# Tuning a nanobody against a DUF960 protein

Our target was a DUF960 domain-containing protein from Bacillaceae.

Target sequence: MIEFYSWPLLKNYLITEYDFQEHGLEEAFSTFERKVILKHGLTTSAQPATFPFNWLTEDGVDVTLNFAFIFDEEEEEKKYAIVMY

Starting nanobody, numbered sequentially: QVQLVESGGGLVQPGGSLRLSCAASGFTSSLSGMYWVRQAPGKGPEWLSHMSLVIGKAKYTDSVKGRFTISRDNAKNTLYLQMNSLKPDDTAVYYCVAVSYYYGETYYWGQGTQVTVSS

Predicted complex (target, then binder):
């Protein structure tokens, strides 16, 4: 599991290391995050539920990553987690 | 922590070729990407090439496309930069740089290796 405490860090990782298309990424991810949090809430669980997000790379390859949206009680802030299977 | 050691620099004539190596050691499983960066005297750093360790994709800045090739030997934790058709303007110190997102965004730099392209 890899964790990010800010969208700018997560965005840079997705674009740089997964080669995600930047155009529209922030809007699509924000919509996805809002839908997940509205329906399921922000978790503090050590075993968080994950939700799939699909996006295209610059080469047109479909990539699906599994995200968790976690409230870190120690840091008192939201974090994003990518869960690898 | 991660340590990076570059090698393979030297003096070469214009039109020549050179292969740089970067040996990575330590907590290398935390690394997500690697770069080659050069700095010529009196200039800022130039980020030449990136290799994603997540998807294996290489990218290049326009100044080196078609002349330089980044590659990786997974078994040896070694990054390479093959430099062909070298020009005097390629004279610089070349750095291997690695990035980890394991403890927030952290960049690791090697000591650099000098490349001099001159008659």
């Amino acid at each position: 599991m890899i964790e990010f405490y800010s969208w700018p860090l997560l965005k840079n990782y997705l674009i740089t290391e997964y080669d995600f298309q930047e155009h529209g990424l922030e809007e699509a991810f924000s919509t996805f995050e809002r839908k997940v949090i509205l329906k399921h809430g922000l978790t503090t669980s050590a075993q968080p539920a994950t939700f799939p997000f699909n996006w295209l790379t610059e080469d047109g390859v479909d990539v699906t990553l599994n995200f968790a949206f976690i409230f870190d009680e120690e840091e008192e802030e939201k974090k994003y987690a990518i869960v690898m299977y | 922590q991660v340590q990076l050691v570059e090698s393979g620099g030297g003096l070469v004539q214009p039109g020549g070729s050179l292969r740089l190596s970067c040996a990575a050691s330590g907590f290398t499983s935390s690394l997500s990407g690697m770069y080659w960066v050069r700095q010529a005297p009196g200039k800022g750093p130039e980020w030449l090439s990136h290799m994603s360790l997540v998807i294996g994709k290489a990218k290049y800045t326009d100044s080196v496309k078609g002349r330089f090739t980044i590659s990786r030997d997974n078994a040896k934790n070694t990054l390479y930069l093959q430099m062909n058709s070298l020009k005097p303007d390629d004279t610089a110190v070349y750095y291997c740089v690695a990035v980890s997102y394991y403890y927030g965004e952290t960049y690791y730099w090697g000591q650099g290796t000098q490349v001099t392209v001159s008659s």

Every structure and binding outcome here was computed, and none was tested by experiment.

## p.Val54Ile + p.Ile55Leu + p.Gly104Asp

We began with two CDR2 mutations and one in CDR3, together strongly disfavored by the calculation. In the starting design, our first reference, Val54 lay against target Glu17 and Tyr18, and Ile55 against Tyr18; Gly104 had no lasting contact. The variant could not be placed reliably. Perhaps that patch was sensitive to shape, though the new aspartate could also have been responsible.

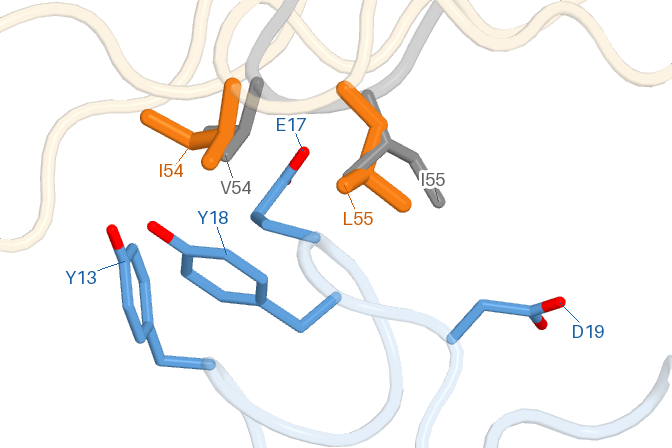
Binder p.Val54Ile + p.Ile55Leu near target Glu17 and Tyr18, with old side chains gray, new ones orange and target residues blue. Only one of the repeated predictions is pictured each time, with dashes for its possible hydrogen bonds; the discussion ignores those that don't recur across predictions.

## p.Tyr102Glu

Glutamate at CDR3 position 102 was predicted to bind more tightly, and became the reference. The contacts offered no explanation: neither side chain steadily engaged the target, and binder Glu105 lost its packing against target Leu9.

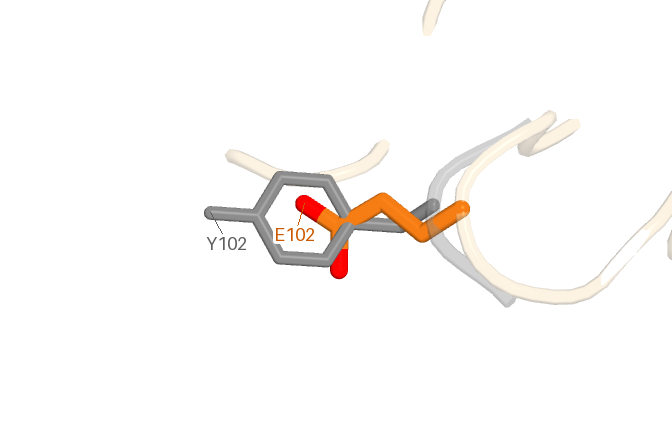
Binder p.Tyr102Glu, with no target residue near enough to draw.

## p.Val54Pro + p.Tyr103Arg + p.Gly104Glu

This combination was favored by the calculation and carried forward. Where Tyr103 had made no steady contact, arginine rested against target Tyr5 and Glu75 and formed salt bridges to Glu75 and Glu77. Pro54 kept valine's contacts with target Glu17 and Tyr18 but not Tyr13, while Glu104 only grazed target Leu9.

Nearby, binder Tyr101 gained a hydrogen bond to target Glu17, and binder Glu102 paired backbones with target Tyr5, although binder Glu105 lost its hydrogen bond to target Asn12. A positive charge meeting two acids is an attractive explanation, but these mutations arrived together.

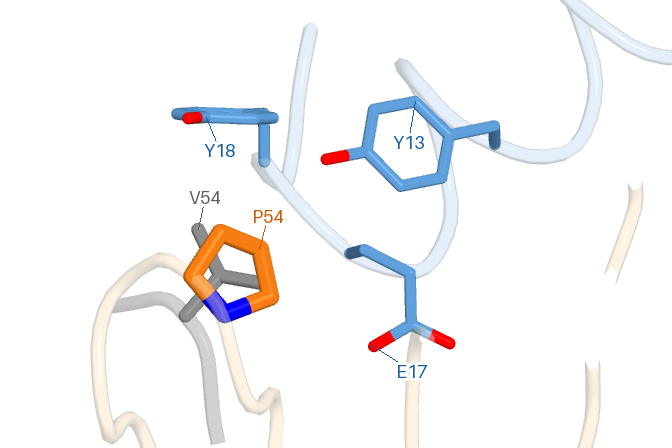
Binder p.Val54Pro beside target Tyr13, Glu17 and Tyr18.

## p.Glu104Lys

Reversing the charge at 104 left predicted binding essentially unchanged, so the reference stayed. Both side chains merely brushed target Leu9, suggesting that charge mattered little here.

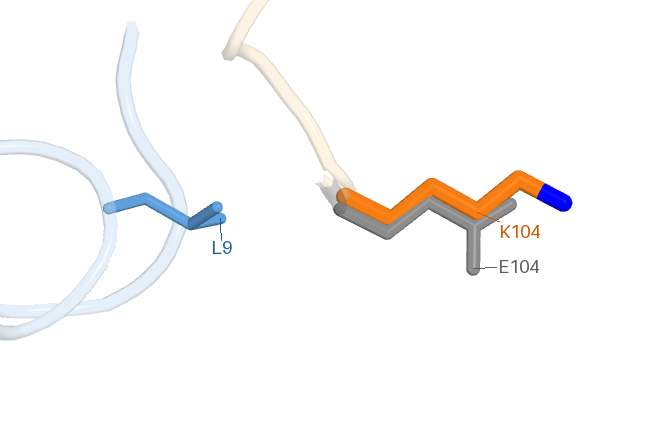
Binder p.Glu104Lys beside target Leu9.

## p.Gly33Val + p.Pro54Ala

The next pair was predicted to bind far more weakly. CDR1's Gly33 had just reached target Glu17, and Pro54 had packed against Glu17 and Tyr18. With no dependable pose, we can only infer: valine may have crowded the site, or alanine may have offered too little surface and rigidity.

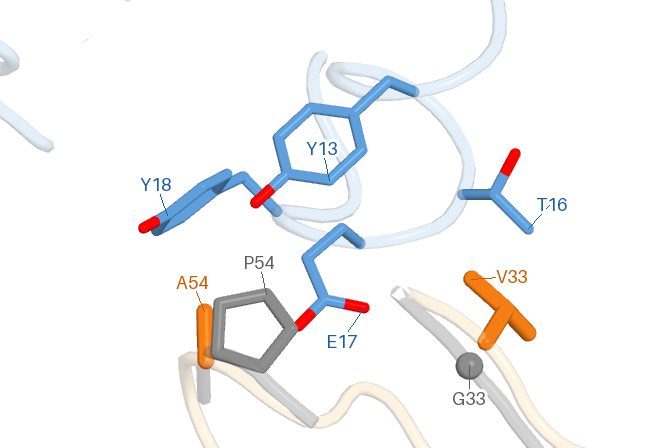
Binder p.Gly33Val + p.Pro54Ala near target Glu17 and Tyr18.

## p.His50Tyr + p.Glu102Lys

The calculation heavily disfavored these two mutations, leaving the binding mode uncertain. CDR2's His50 had hydrogen-bonded to target Glu17, while Glu102 lay along target Tyr5, near the like-charged Glu3. You might expect lysine to suit that acid, but any benefit could have been outweighed by the larger ring at 50.

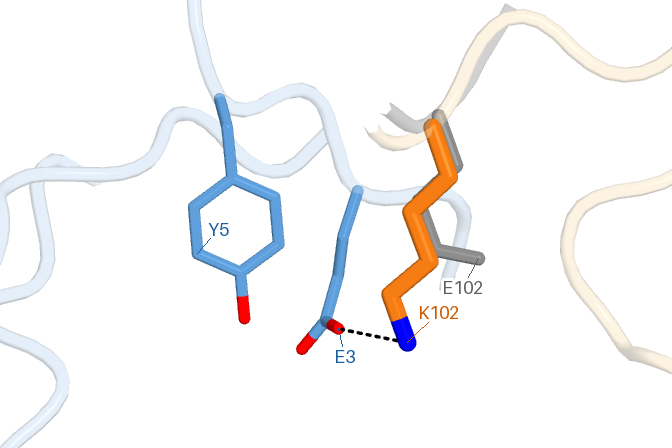
Binder p.Glu102Lys beside target Glu3 and Tyr5.

## p.His50Tyr + p.Tyr101Leu + p.Glu102Val

Tyrosine at 50 with two aliphatic CDR3 residues was also predicted to bind much more weakly, without a trustworthy pose. Tyr101 had packed against target Phe4, Asn12, Tyr13 and Glu17, hydrogen-bonding to the last; leucine has neither its ring nor its hydroxyl. Tyr50 was common to this step and the previous one, making it a suspect, though it was never tested alone.

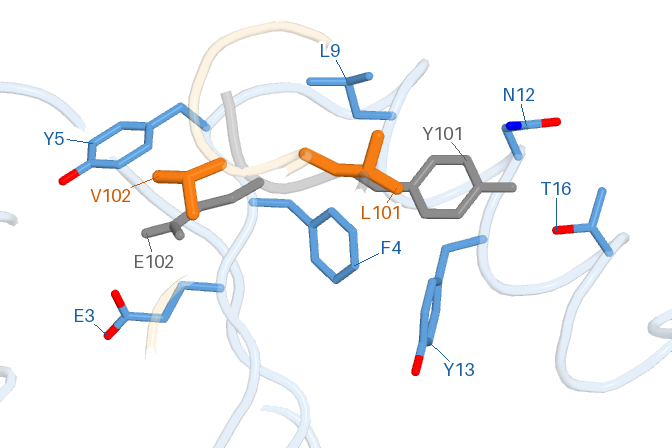
Binder p.Tyr101Leu + p.Glu102Val near target Phe4, Tyr5, Asn12 and Tyr13.

## p.Leu53Asp + p.Arg103Asn

This step was strongly disfavored by the calculation, and no convincing complex emerged. CDR2's Leu53 had lightly touched target Glu17, so aspartate may have introduced repulsion. Asparagine, short and neutral, could not reproduce Arg103's salt bridges to target Glu75 and Glu77.

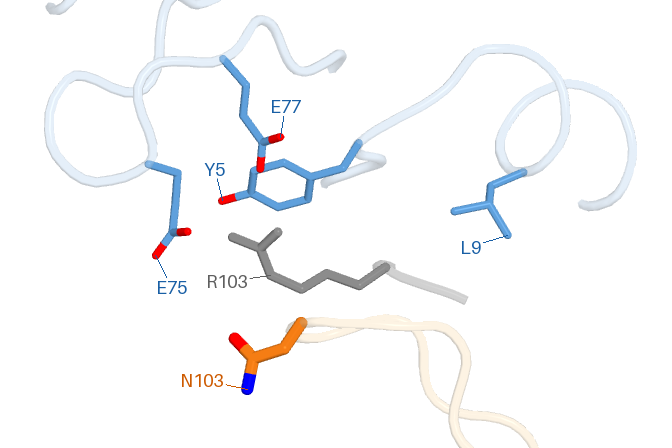
Binder p.Arg103Asn, overlaid on the reference pose, near target Tyr5, Glu75 and Glu77.

## p.Lys57His + p.Glu104Ile

With these two mutations, the nanobody was predicted to bind more weakly. CDR2's Lys57 had formed salt bridges to target Asp19 and Asp59; histidine, shorter and mostly uncharged, held no steady contact. Ile104 still only skimmed target Leu9, and binder Arg103 lost its bridge to target Glu77. The missing charge pairs probably explained the decline.

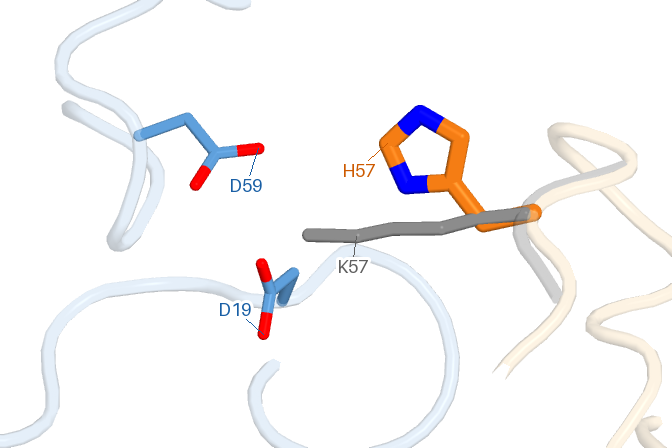
Binder p.Lys57His beside target Asp19 and Asp59.

## p.Ser32Arg + p.Lys59Met + p.Tyr101Ser

One mutation in each CDR gave a design predicted to bind far more weakly. Arg32 preserved serine's packing against target Tyr13 and Glu17. Neutral Met59, however, lost lysine's salt bridge to target Asp19, and Ser101 gave up tyrosine's broad packing and hydrogen bond, scarcely reaching target Phe4 and Leu9. Either loss could have been costly.

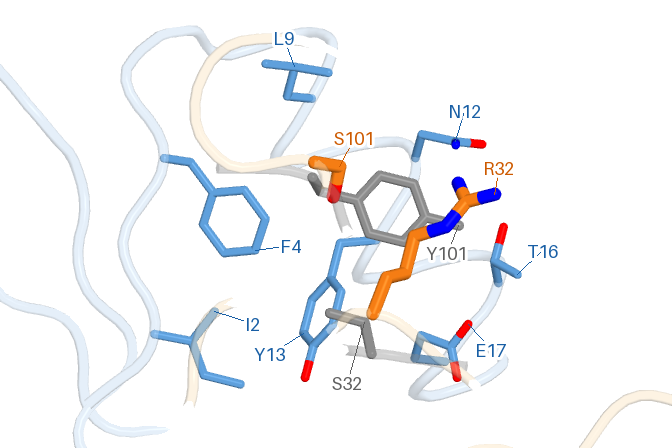
Binder p.Ser32Arg + p.Tyr101Ser near target Phe4, Tyr13 and Glu17.

## p.Glu102Ile + p.Arg103Tyr + p.Glu105Ile

These CDR3 mutations were neither favored nor disfavored by the calculation, and were not kept. Ile102 retained the backbone bond and packing with target Tyr5 while removing the like charge near Glu3. Ile105 packed against target Asn12, which glutamate had hardly touched. Tyr103 still contacted target Tyr5 but lacked both salt bridges, so gains and losses may have cancelled.

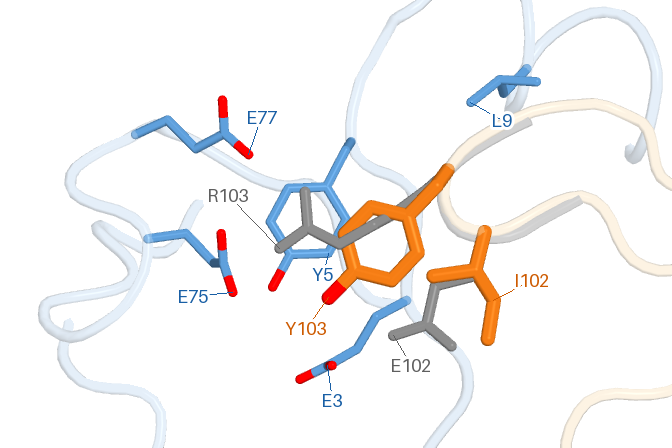
Binder p.Glu102Ile + p.Arg103Tyr near target Glu3, Tyr5, Glu75 and Glu77.

## p.Glu102Asn + p.Glu105Ile

This pair was predicted to bind more tightly and became the reference. Asn102 kept the contacts with target Tyr5, removed the charge near Glu3 and added a hydrogen bond to Glu3's backbone. Ile105 again settled against target Asn12, this time with binder Arg103 in place. Shedding two acids plausibly suited this acidic target, although we cannot divide the credit.

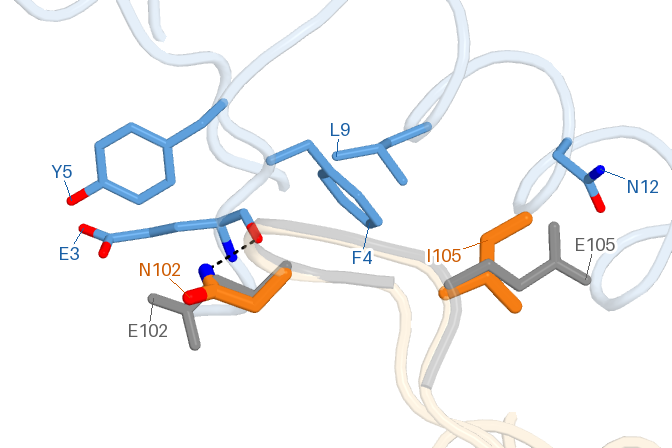
Binder p.Glu102Asn + p.Glu105Ile near target Glu3, Tyr5 and Asn12.

## p.Gly33Lys + p.Ser52His + p.Glu104Phe

Three larger side chains were sharply disfavored by the calculation, and the pose became unreliable. CDR2's Ser52 had nestled against target Glu17 and hydrogen-bonded to its backbone, with binder Gly33 close by. Crowding there seemed a likelier cause than phenylalanine at the peripheral position 104.

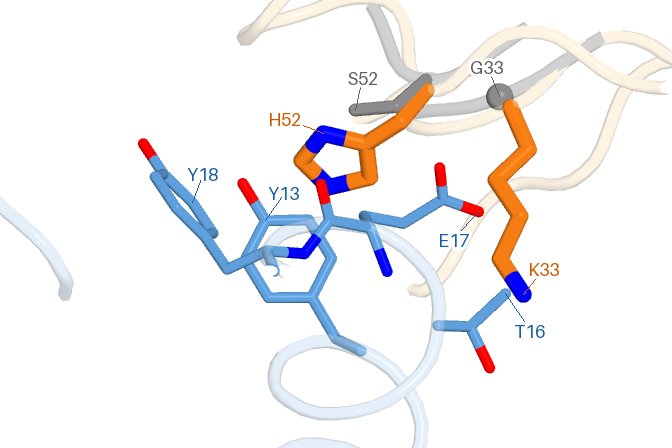
Binder p.Gly33Lys + p.Ser52His, overlaid on the reference pose, near target Glu17 and Tyr18.

## p.Arg103Lys

Lysine at 103 was predicted to bind about as tightly as arginine, which stayed. It kept the packing against target Tyr5 and Glu75 and the salt bridge to Glu75, but not to Glu77; binder Ile105 additionally reached target Leu9. Apparently the second bridge was dispensable.

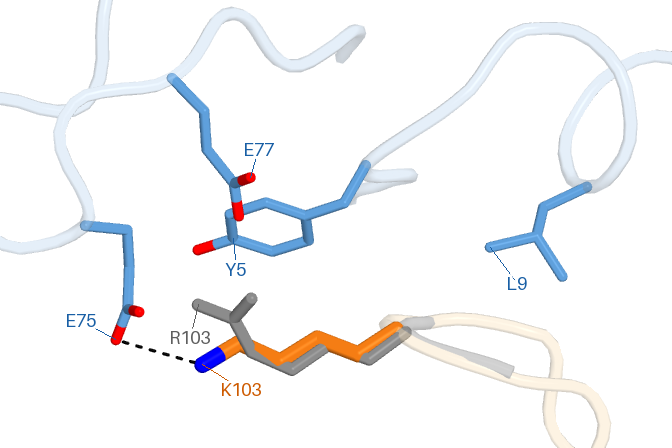
Binder p.Arg103Lys near target Tyr5, Glu75 and Glu77.

## p.Ser32Ile + p.Tyr101Trp + p.Arg103Trp

An isoleucine and two tryptophans made predicted binding much weaker, with no credible placement on the target. Ser32 and Tyr101 had both lain against target Tyr13 and Glu17, where extra bulk may not have fitted. Tryptophan also lacked Tyr101's hydroxyl and Arg103's charge.

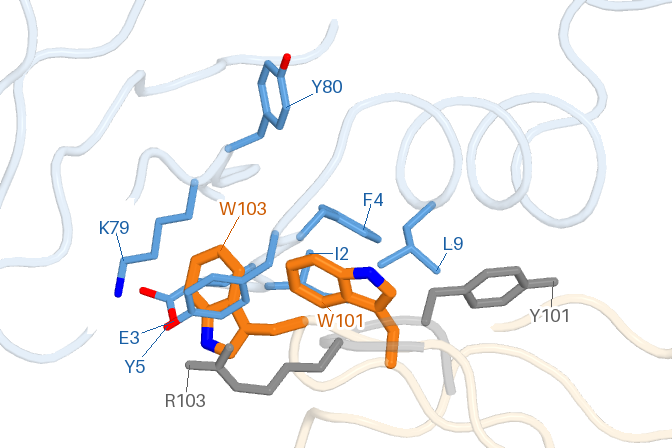
Binder p.Tyr101Trp + p.Arg103Trp, overlaid on the reference pose, near target Phe4, Tyr5 and Leu9.

## p.Pro54Ile + p.Arg103Tyr

These two mutations were disfavored by the calculation. Ile54 added target Tyr13 to proline's contacts, but Tyr103 kept only the packing against target Tyr5, and binder Asn102 lost its hold on target Glu3 and Tyr5. Because Tyr103 had earlier appeared in a neutral step, its cost may have depended on the accompanying mutations.

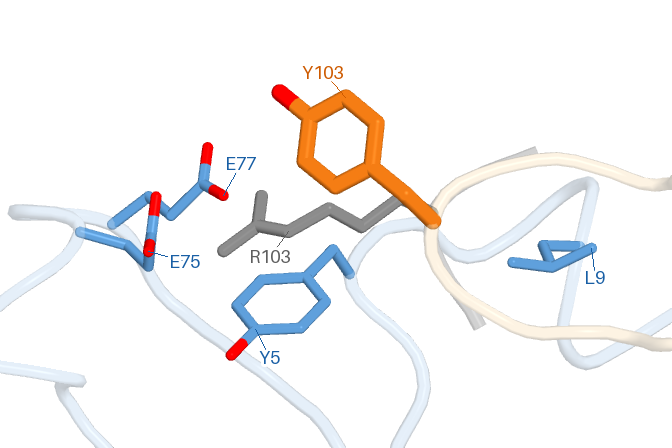
Binder p.Arg103Tyr near target Tyr5, Glu75 and Glu77.

## What the predictions favored

The best design carried p.Val54Pro + p.Tyr102Asn + p.Tyr103Arg + p.Gly104Glu + p.Glu105Ile. It had a confidently modelled interface and was predicted to bind far more tightly than the start.

Final sequence: QVQLVESGGGLVQPGGSLRLSCAASGFTSSLSGMYWVRQAPGKGPEWLSHMSLPIGKAKYTDSVKGRFTISRDNAKNTLYLQMNSLKPDDTAVYYCVAVSYNREITYYWGQGTQVTVSS

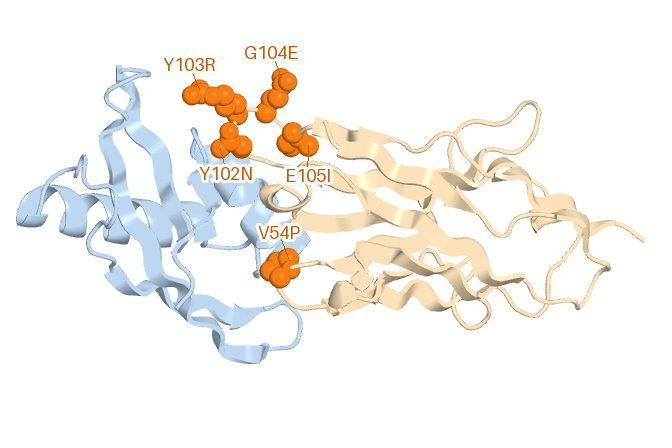
The final complex, with the target pale blue, the binder pale orange and side chains differing from the start as orange spheres.

So what did this target want? The predictions favored positive charges facing its acids: binder Lys57 and Lys59 at target Asp19, with Lys57 also reaching Asp59, and arginine or lysine at 103 beside target Glu75. Around target Tyr13, Glu17 and Tyr18, they favored a close fit from binder Tyr101 and His50, small residues at 32, 33 and 52, and nonpolar Pro54 and Ile55. They also favored neutral, polar Asn102 along target Glu3 and Tyr5, together with Ile105 against target Asn12. Position 104 accepted either charge.

Most of this evidence came from combined mutations, but the predictions argued against adding bulk around target Glu17, replacing binder Tyr101, or removing the lysines that met target Asp19.